Designing a nanobody against YsiG

A leucine on a strand of the UPF0213 protein YsiG, from Lactococcus lactis subsp. lactis, offers a binder both a side chain to pack against and a backbone to hydrogen-bond with. YsiG is the target here, and the binder is a nanobody.

Target sequence: MNQYFTYILQCSDKTLYCGYTTDLEKRLATHNSGKGAKYTKTRLPVKLLASVDFDNKNDAMSCEWWFKHKLVRKQKLSLIKNDLIKEKFIEYLELKQKKNIHLK

Starting nanobody: DVQLVESGGGLVQPGGSLRLSCAASGFTFSSYTMGWFRQAPGKEREFIGAIKRGGDSTYYAVSEKGRFTISRDNSKNTLYLQMNSLRPEDTAVYYCAALKRSTFVTVEELYDYWGQGTLVTVSS

Backbone model:
């Protein structure tokens, strides 16, 4: 069974990085070897703060985009602390769907 | 009262094996993701791996991968760490920790409960 993950890292400077992967262990190893992202390779080591699993790629990528672009730092930290990322993302999708219905 | 008590530490020769246990009480063990950490003298505490509350999924840190196996027995409220092919650099105090989440976390500050640790010394 394939799983798709939105994941959030704590960088060495305490900043957050959000990404997408199908293999959490491999992706964390890639980041910490310095071969991950431009942002993280200057902020090693990185640690896993949270992940959200999905059964399809589109939802995991949409969750990554939403987390990056629709939230400020305080909201990001609150969702991580309270383990509410998936729940709030689903809520966002439901609200977006309602708006699309009204635009028809 | 929440308690996590590690046991099974001791002196072992390089190449040897040890099985650590972590006995849990005072909380609903089966509702927690469980993790193992270690701290060598003079170093920061290091994440080893974790196991989800159902025992069906594990996550291991890159270091020492393939030599350590995490398991749990929810009927006995016990977490295990099987360590094989031990090396002198595995010498550390080993800690179990509990996390009230359904996801993996390697950041120690997010773990809710901690044991006092058990010393593993790997030396000839």
């Amino acid at each position: 069974m394939n799983q798709y993950f939105t994941y959030i890292l704590q960088c060495s400077d305490k900043t957050l990085y959000c990404g997408y992967t199908t293999d959490l262990e491999k992706r964390l190893a890639t980041h910490n070897s310095g071969k991950g992202a431009k942002y993280t390779k200057t902020r090693l080591p990185v640690k896993l703060l949270a992940s959200v699993d999905f059964d399809n790629k589109n939802d995991a990528m949409s969750c990554e985009w939403w987390f990056k672009h629709k939230l400020v730092r305080k909201q990001k930290l609150s969702l991580i602390k309270n383990d509410l990322i998936k729940e709030k993302f689903i809520e966002y999708l439901e609200l977006k769907q309602k708006k699309n219905i009204h635009l028809k | 009262d929440v308690q996590l008590v590690e046991s099974g530490g001791g002196l072992v020769q390089p190449g040897g094996s040890l099985r650590l246990s972590c006995a849990a009480s005072g909380f609903t063990f089966s509702s927690y993701t469980m993790g193992w950490f270690r701290q060598a003298p003079g170093k920061e505490r290091e994440f080893i791996g974790a196991i989800k509350r159902g025992g069906d999924s594990t996550y291991y840190a890159v270091s020492e991968k393939g030599r350590f196996t995490i398991s749990r027995d929810n009927s006995k409220n016990t977490l295990y760490l099987q360590m094989n092919s031990l090396r002198p650099e595995d010498t550390a105090v080993y800690y179990c920790a509990a996390l009230k989440r359904s996801t993996f976390v390697t950041v120690e500050e997010l773990y809710d409960y901690w044991g006092q640790g058990t010393l593993v010394t790997v030396s000839s």

All structures and binding changes are computed rather than measured, reflecting how a predictive model rates each variant's interface. Numbering is sequential along each chain, not an antibody scheme.

That leucine is target Leu48. At the start, the nanobody's CDR3 loop meets its strand and reaches target Ile80, Lys81 and Asp83, while binder Tyr59, Tyr60 and Val62 meet a helix bearing Leu24, Glu25 and Ala29. Each variant is made from the best design so far, called the working design.

Q: Binder Thr106, in CDR3, rests on target Leu48 and hydrogen-bonds to its backbone through both main chain and side chain. How does T106E affect the bound state?

A: The bound state is predicted to be stabilised, and T106E is carried forward. Glu106 keeps the backbone pairing, loses the side-chain bond and packs against target Lys47 as well as Leu48. A longer, negatively charged side chain probably suits the neighbouring lysine.

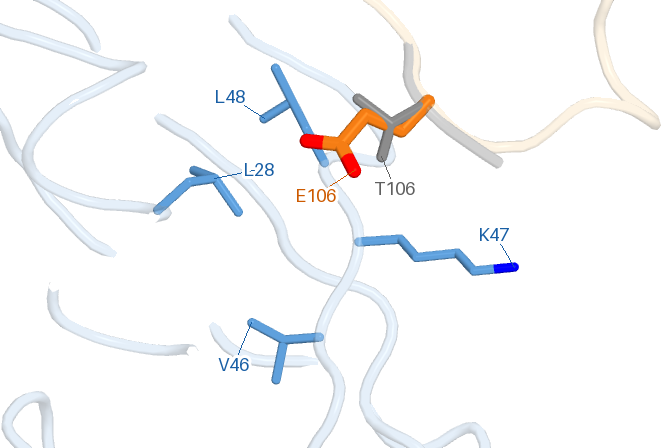
T106E near target Lys47 and Leu48, with the old side chain gray, the new one orange and target residues blue. Each close-up shows one of several predicted models, with close polar atoms joined by dashes; only those that persist from model to model count as bonds in the text.

Q: Binder Lys52, in CDR2, only grazes target Asp53. Is it correct to say that K52N outperforms the working design?

A: No, predicted performance is on par, so Lys52 stays. Asn52 has no lasting target contact, and the extra packing by binder Val62 and Val105 brings no net gain. The lysine seems to contribute little here.

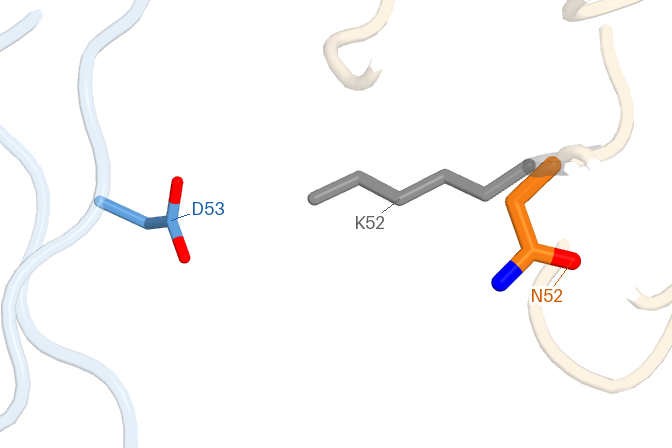
K52N beside target Asp53.

Q: Binder Val105, in CDR3, lightly brushes target Leu48 and Leu49. If I introduce V105T, does binding go down?

A: No, predicted binding goes up, and T105 joins the working design. Threonine has nearly the shape of valine, but its hydroxyl hydrogen-bonds to the backbone of both leucines, which likely explains the gain. Binder Glu106 also adds a side-chain bond to the Leu48 backbone, and binder Lys52 forms a salt bridge with target Asp53.

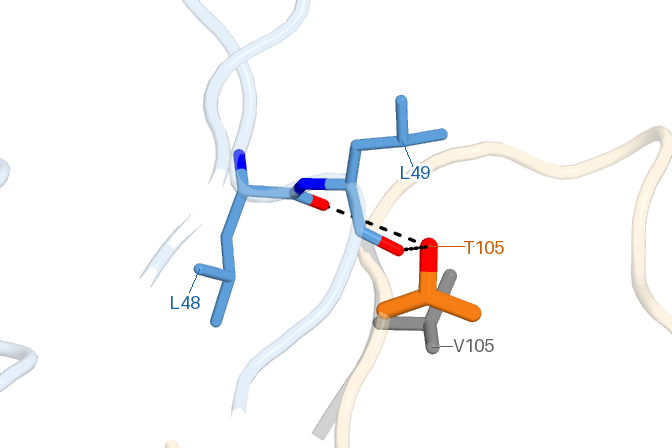
V105T beside target Leu48 and Leu49.

Q: Binder Arg101, in CDR3, hydrogen-bonds to the backbone of target Ile80 and Lys81 and lies against Lys81 and Asp83. Is there any binding benefit from R101V?

A: None. It is a predicted liability and is set aside. Val101 retains only the Asp83 packing. The short side chain cannot reach as far as arginine, and new contacts from binder Ser102 and Phe104 apparently fail to compensate.

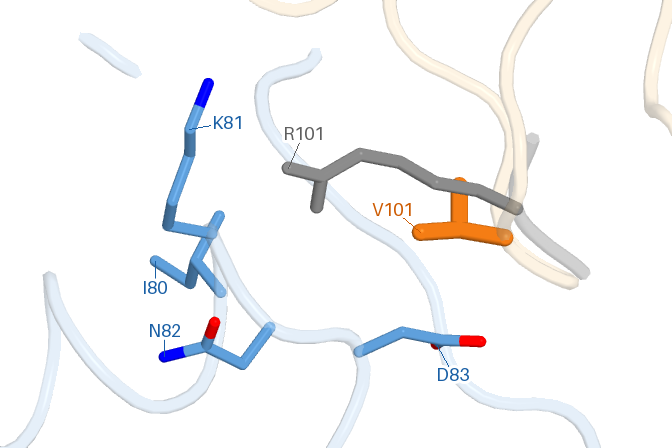
R101V with target Ile80, Lys81 and Asp83.

Q: R101I replaces the same arginine, with its bonds to target Ile80 and Lys81, by isoleucine. How would you characterise its impact on the bound state?

A: Predicted stability is essentially unaltered, so Arg101 stays. Ile101 also touches only target Asp83, while binder Thr105 gains packing on target Leu49 and binder Val107 on Gln10 and Lys47. Losing arginine's hydrogen bonds therefore cannot alone explain the valine result. Isoleucine's greater bulk, or the packing nearby, may make up the difference.

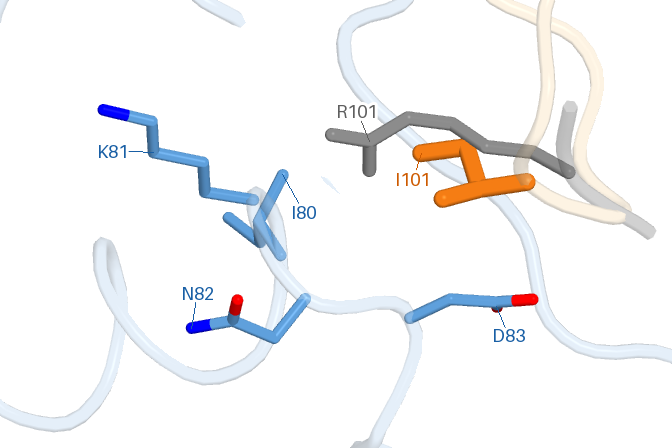
R101I with target Ile80, Lys81 and Asp83.

Q: Binder Leu110, in CDR3, scarcely reaches target Leu49 and Ile80. Does the L110Y variant outperform the working design?

A: No, the two are predicted to bind about equally, and Leu110 remains. The larger ring lies against target Leu49, Ile80 and Lys81. Meanwhile binder Arg101 trades its hold on Lys81 for a bond to the Leu49 backbone, and binder Lys52 loses its salt bridge, so gains and losses may cancel.

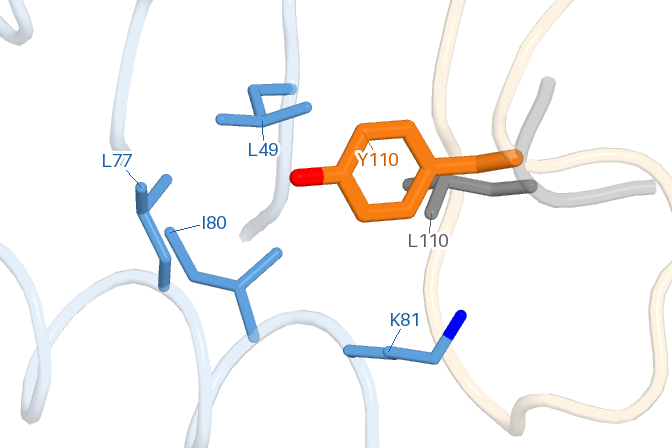
L110Y among target Leu49, Ile80 and Lys81.

Q: In CDR3, binder Lys100 grazes target Asp83, Arg101 contacts Ile80, Lys81 and Asp83, and Thr103 rests on Ser51. If I introduce K100R, R101I and T103S together, does binding go down?

A: No, predicted binding holds steady, and the working design is unchanged. Arg100 remains marginal, Ile101 keeps the packing without the hydrogen bonds, and Ser103 touches target Ala50 as well as Ser51. A new bond from binder Ser102 to target Asp83 may help balance the losses.

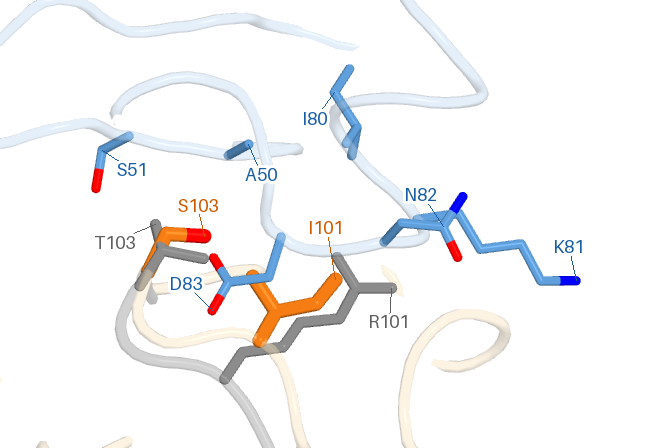
R101I and T103S with target Ala50, Ser51, Lys81 and Asp83.

Q: Binder Lys100 and Leu110 sit at the fringe of the interface, while Arg101 bonds to target Ile80 and Lys81. Any binding benefit from combining K100R, R101I and L110Y?

A: No benefit and no harm are predicted, so the set is not kept. Tyr110 covers target Leu49, Ile80 and Lys81, Ile101 packs only against Asp83, and Arg100 still hardly engages. The ring may make up for the contacts that Arg101 leaves behind.

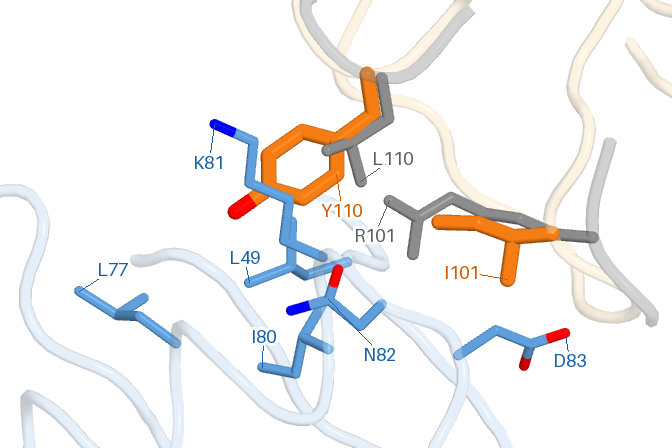
R101I and L110Y with target Leu49, Ile80, Lys81 and Asp83.

Q: Binder Val107, in CDR3, leans on target Leu49. What does V107E do to the bound state?

A: Its modelled stability stays about the same, and Val107 is retained. Glu107 keeps the Leu49 contact and forms a salt bridge with target Lys47. However, binder Lys52 loses its bridge to Asp53 and binder Thr105 its bond to Leu48, which may offset the new charge pair.

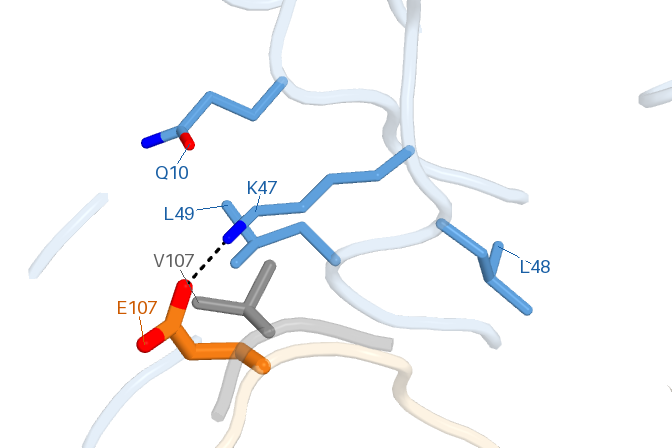
V107E near target Gln10, Lys47 and Leu49.

Q: Binder Thr33, in CDR1, makes no consistent target contact, Thr103 rests on target Ser51, and Leu110 skims Leu49 and Ile80. Is it correct that T33N, T103S and L110Y together outperform the working design?

A: Correct, by a slight predicted margin, and all three are carried forward. Asn33 stays out of steady contact, Ser103 keeps Ser51, and Tyr110 spreads over target Leu49, Ile80 and Lys81. Binder Ser102 gains a bond to target Asp83, Arg101 shifts from the Lys81 backbone to that of Leu49, and the Lys52 salt bridge goes. L110Y alone gives similar contacts without a gain, so no single mutation can take the credit.

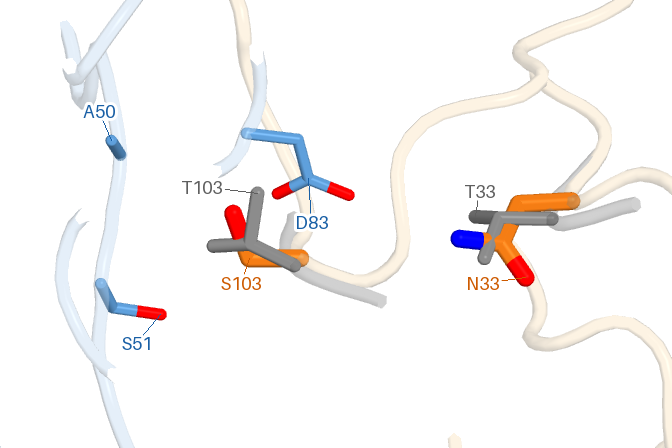
T103S and T33N with target Ala50, Ser51 and Asp83.

Q: Binder Arg101 now bonds to the backbone of target Leu49, Ser102 to Asp83, and Glu106 to the backbone of Leu48. If I introduce R101Y, S102H and E106Y, does binding go down?

A: Yes, predicted binding drops sharply, and the variant is discarded. The nanobody can no longer be placed reliably, so its contacts are unknown. Three bulky rings may be more than this hydrogen-bonded loop can accommodate, though this variant cannot separate their effects.

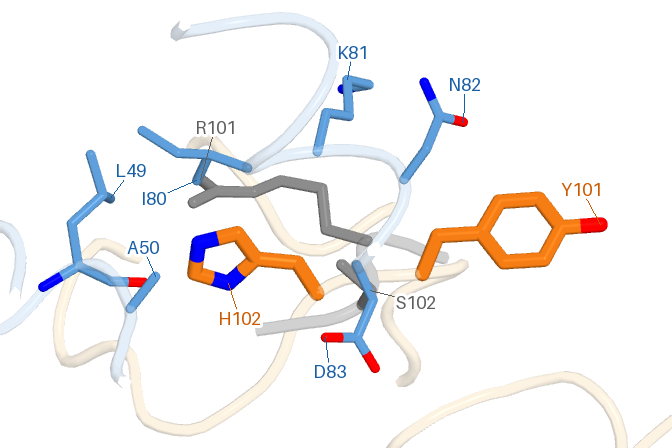
R101Y and S102H near target Leu49 and Asp83, with the old binder laid onto the new pose.

Q: Binder Glu106 packs against target Lys47 and Leu48 and bonds to the Leu48 backbone. Any binding benefit from restoring the starting residue with E106T?

A: None. It is a large predicted liability, so Glu106 stays. Thr106 keeps the hydrogen bonds but loses the packing, and binder Thr105 and Val107 lose packing on target Leu49 and Gln10, respectively. A new salt bridge from binder Lys65 to target Glu25 does not rescue it. Glutamate seems to help seat this whole stretch of loop.

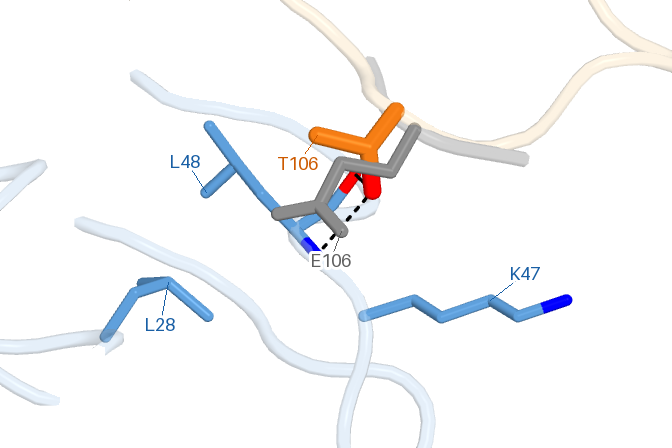
E106T near target Leu28, Lys47 and Leu48.

Q: Binder Thr105 bonds to the backbone of target Leu48 and Leu49 and nestles against Leu49. How would you characterise the impact of T105I?

A: The bound state is predicted to be destabilised, and Thr105 is kept. Ile105 still touches Leu49 but has no hydroxyl for the backbone. Together with the earlier valine, this suggests that the position wants a hydrogen-bonding group, even though its target neighbours are leucines.

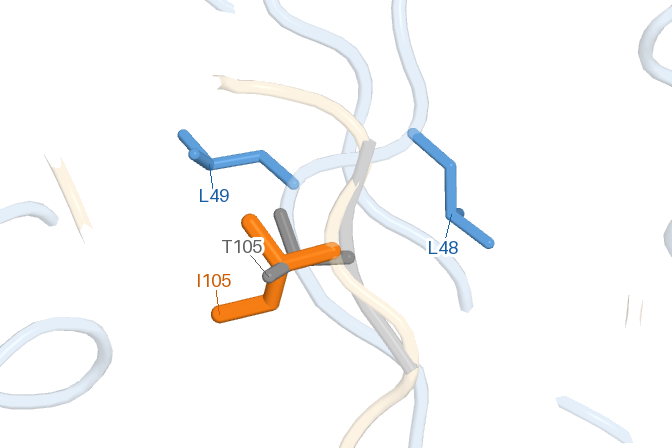
T105I beside target Leu48 and Leu49.

Q: Binder Ser103 sits against target Ser51. Is it fair to say that S103N outperforms the working design?

A: No, it is predicted to underperform slightly and is not adopted. Asn103 keeps the packing and adds a hydrogen bond to the Ser51 backbone, so the contacts do not explain the dip. One possibility is that the larger amide pays more to shed water than the bond returns.

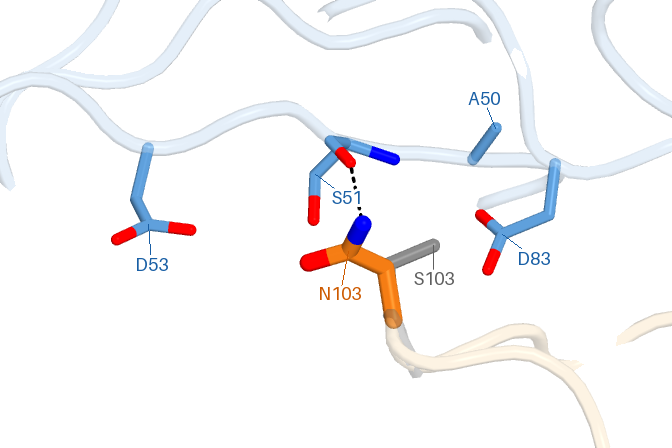
S103N with target Ala50, Ser51 and Asp53.

Q: Binder Ser102 bonds to target Asp83, Ser103 touches Ser51, and Thr105 bonds to Leu48 and Leu49. If I introduce S102Y, S103T and T105S, does binding go down?

A: Yes, predicted binding drops, and none of the three is kept. Tyr102 keeps its backbone bond to target Asp83, but its side chain engages Asp53 instead. Thr103 still meets Ser51, while Ser105 retains only the bond to Leu49. The losses at binder positions 102 and 105 are both plausible causes.

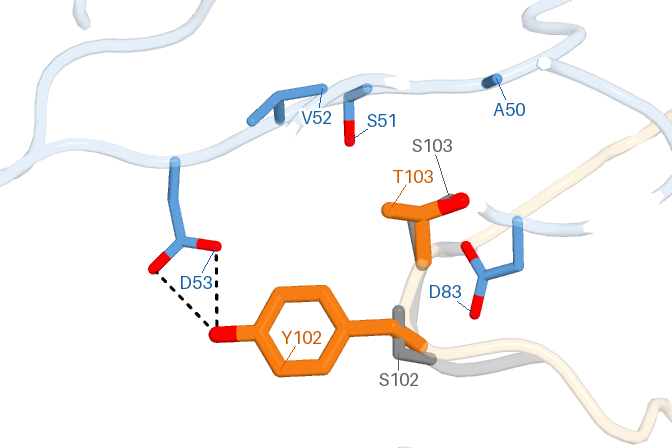
S103T and S102Y with target Ser51, Asp53 and Asp83.

Q: Binder Glu106 lies along target Lys47 and Leu48. Any binding benefit from E106Y on its own?

A: None. The predicted loss is large, and Glu106 remains. Tyr106 preserves the backbone pairing and packing with Leu48, but loses the side-chain bond and exchanges target Lys47 for Leu28. Binder Tyr59 loses its packing on target Leu24, Glu25 and Leu48, suggesting that the new ring crowds it out.

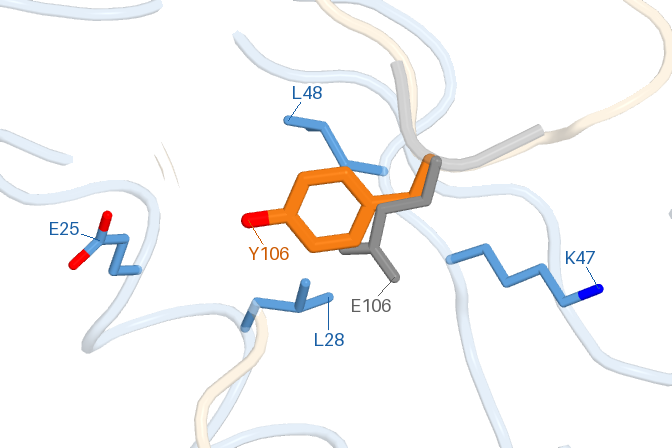
E106Y among target Glu25, Leu28, Lys47 and Leu48.

Q: Binder Ser103 meets target Ser51, Glu106 meets Lys47 and Leu48, and Tyr110 covers Leu49, Ile80 and Lys81. How do S103T, E106T and Y110Q together affect the bound state?

A: It is destabilised in the prediction, so the working design stands. Thr103 keeps its contact, Thr106 again bonds without packing, and Gln110 reaches only target Leu49. E106T is a likely contributor given its effect alone. The loss is smaller here, perhaps cushioned by a restored salt bridge between binder Lys52 and target Asp53.

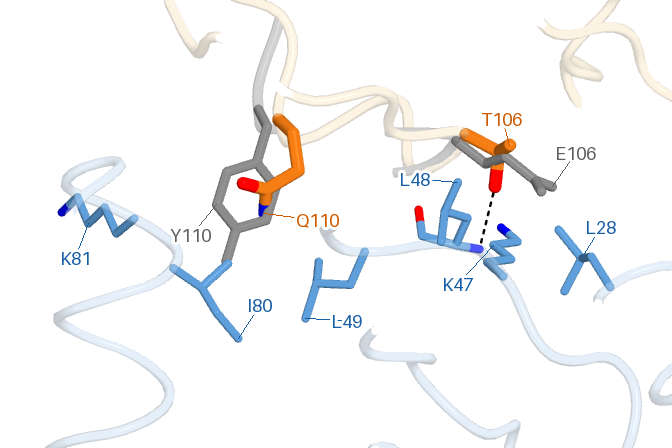
E106T and Y110Q with target Lys47, Leu48, Leu49, Ile80 and Lys81.

Q: Binder Ser103 rests on target Ser51. Does S103T alone outperform the working design?

A: No, predicted performance is on par, and Ser103 stays. Thr103 makes the same contact, although binder Arg101 slips off target Asp83. Either small residue seems acceptable, which points to the other mutations as the cause of the losses in the combinations containing S103T.

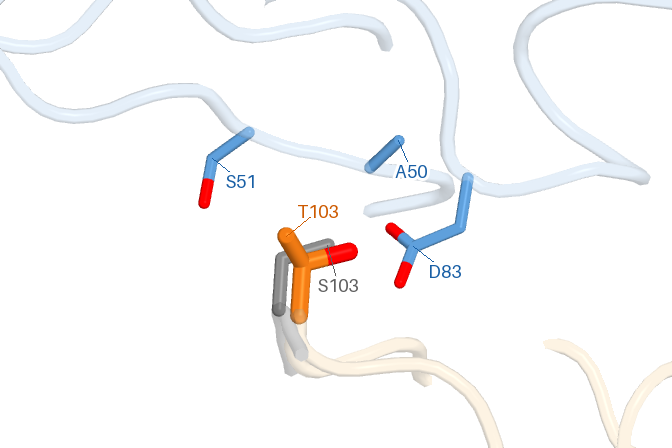
S103T with target Ala50, Ser51 and Asp83.

Q: The hydroxyl of binder Thr105 holds the backbone of target Leu48 and Leu49. If I introduce T105P, does binding go down?

A: Yes, predicted binding falls steeply, and the mutation is dropped. No trustworthy bound arrangement emerges from which to read contacts. Proline removes both the hydroxyl and the backbone NH and restricts the chain's shape, which probably disrupts the loop where it meets the target strand.

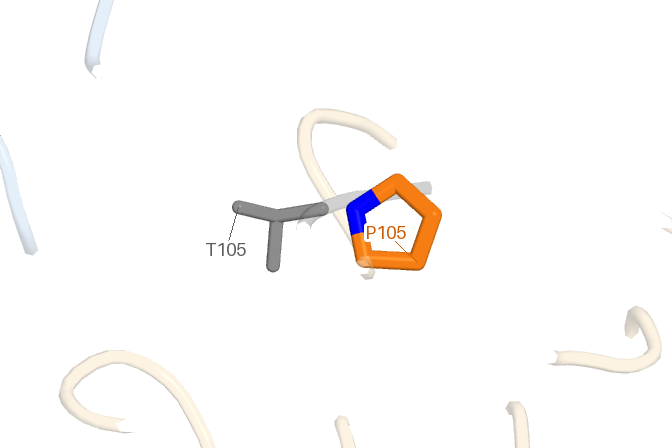
T105P, with the old binder laid onto the new pose.

The best design overall carries T33N, T103S, V105T, T106E and L110Y. It is predicted to bind far better than the starting nanobody, and its interface is modelled with confidence.

Final nanobody: DVQLVESGGGLVQPGGSLRLSCAASGFTFSSYNMGWFRQAPGKEREFIGAIKRGGDSTYYAVSEKGRFTISRDNSKNTLYLQMNSLRPEDTAVYYCAALKRSSFTEVEEYYDYWGQGTLVTVSS

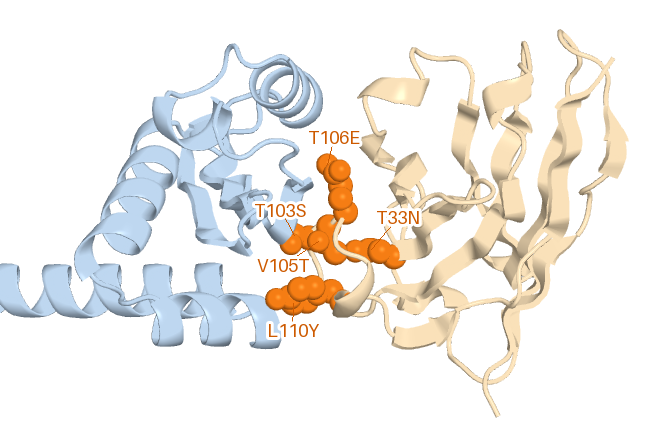
The final complex, with the target pale blue, the binder pale orange and side chains that differ from the start as orange spheres.

The predictions favour a CDR3 that lies along the target strand from Lys47 to Ser51 and hydrogen-bonds to its backbone. Binder positions 105 and 106 matter most clearly. At 105 they favour threonine, whose hydroxyl meets the backbone of target Leu48 and Leu49. At 106 they favour glutamate, which bonds to Leu48 and packs against Lys47 while leaving room for binder Tyr59 on the target helix.

Around this core, the favoured design has serine at 102 bonding to target Asp83, and serine or threonine serves at 103 against Ser51. Arginine and isoleucine fare alike at 101, as do valine and glutamate at 107. Tyrosine at 110 covers target Leu49, Ile80 and Lys81, though it brings no predicted gain alone.

The predictions argue against valine, isoleucine or proline at 105, threonine or tyrosine at 106, and valine at 101. Rings at 102 are suspect, but appear only in combinations. An added hydrogen bond or salt bridge need not improve predicted binding, so weigh each new contact against what the rest of the interface gives up.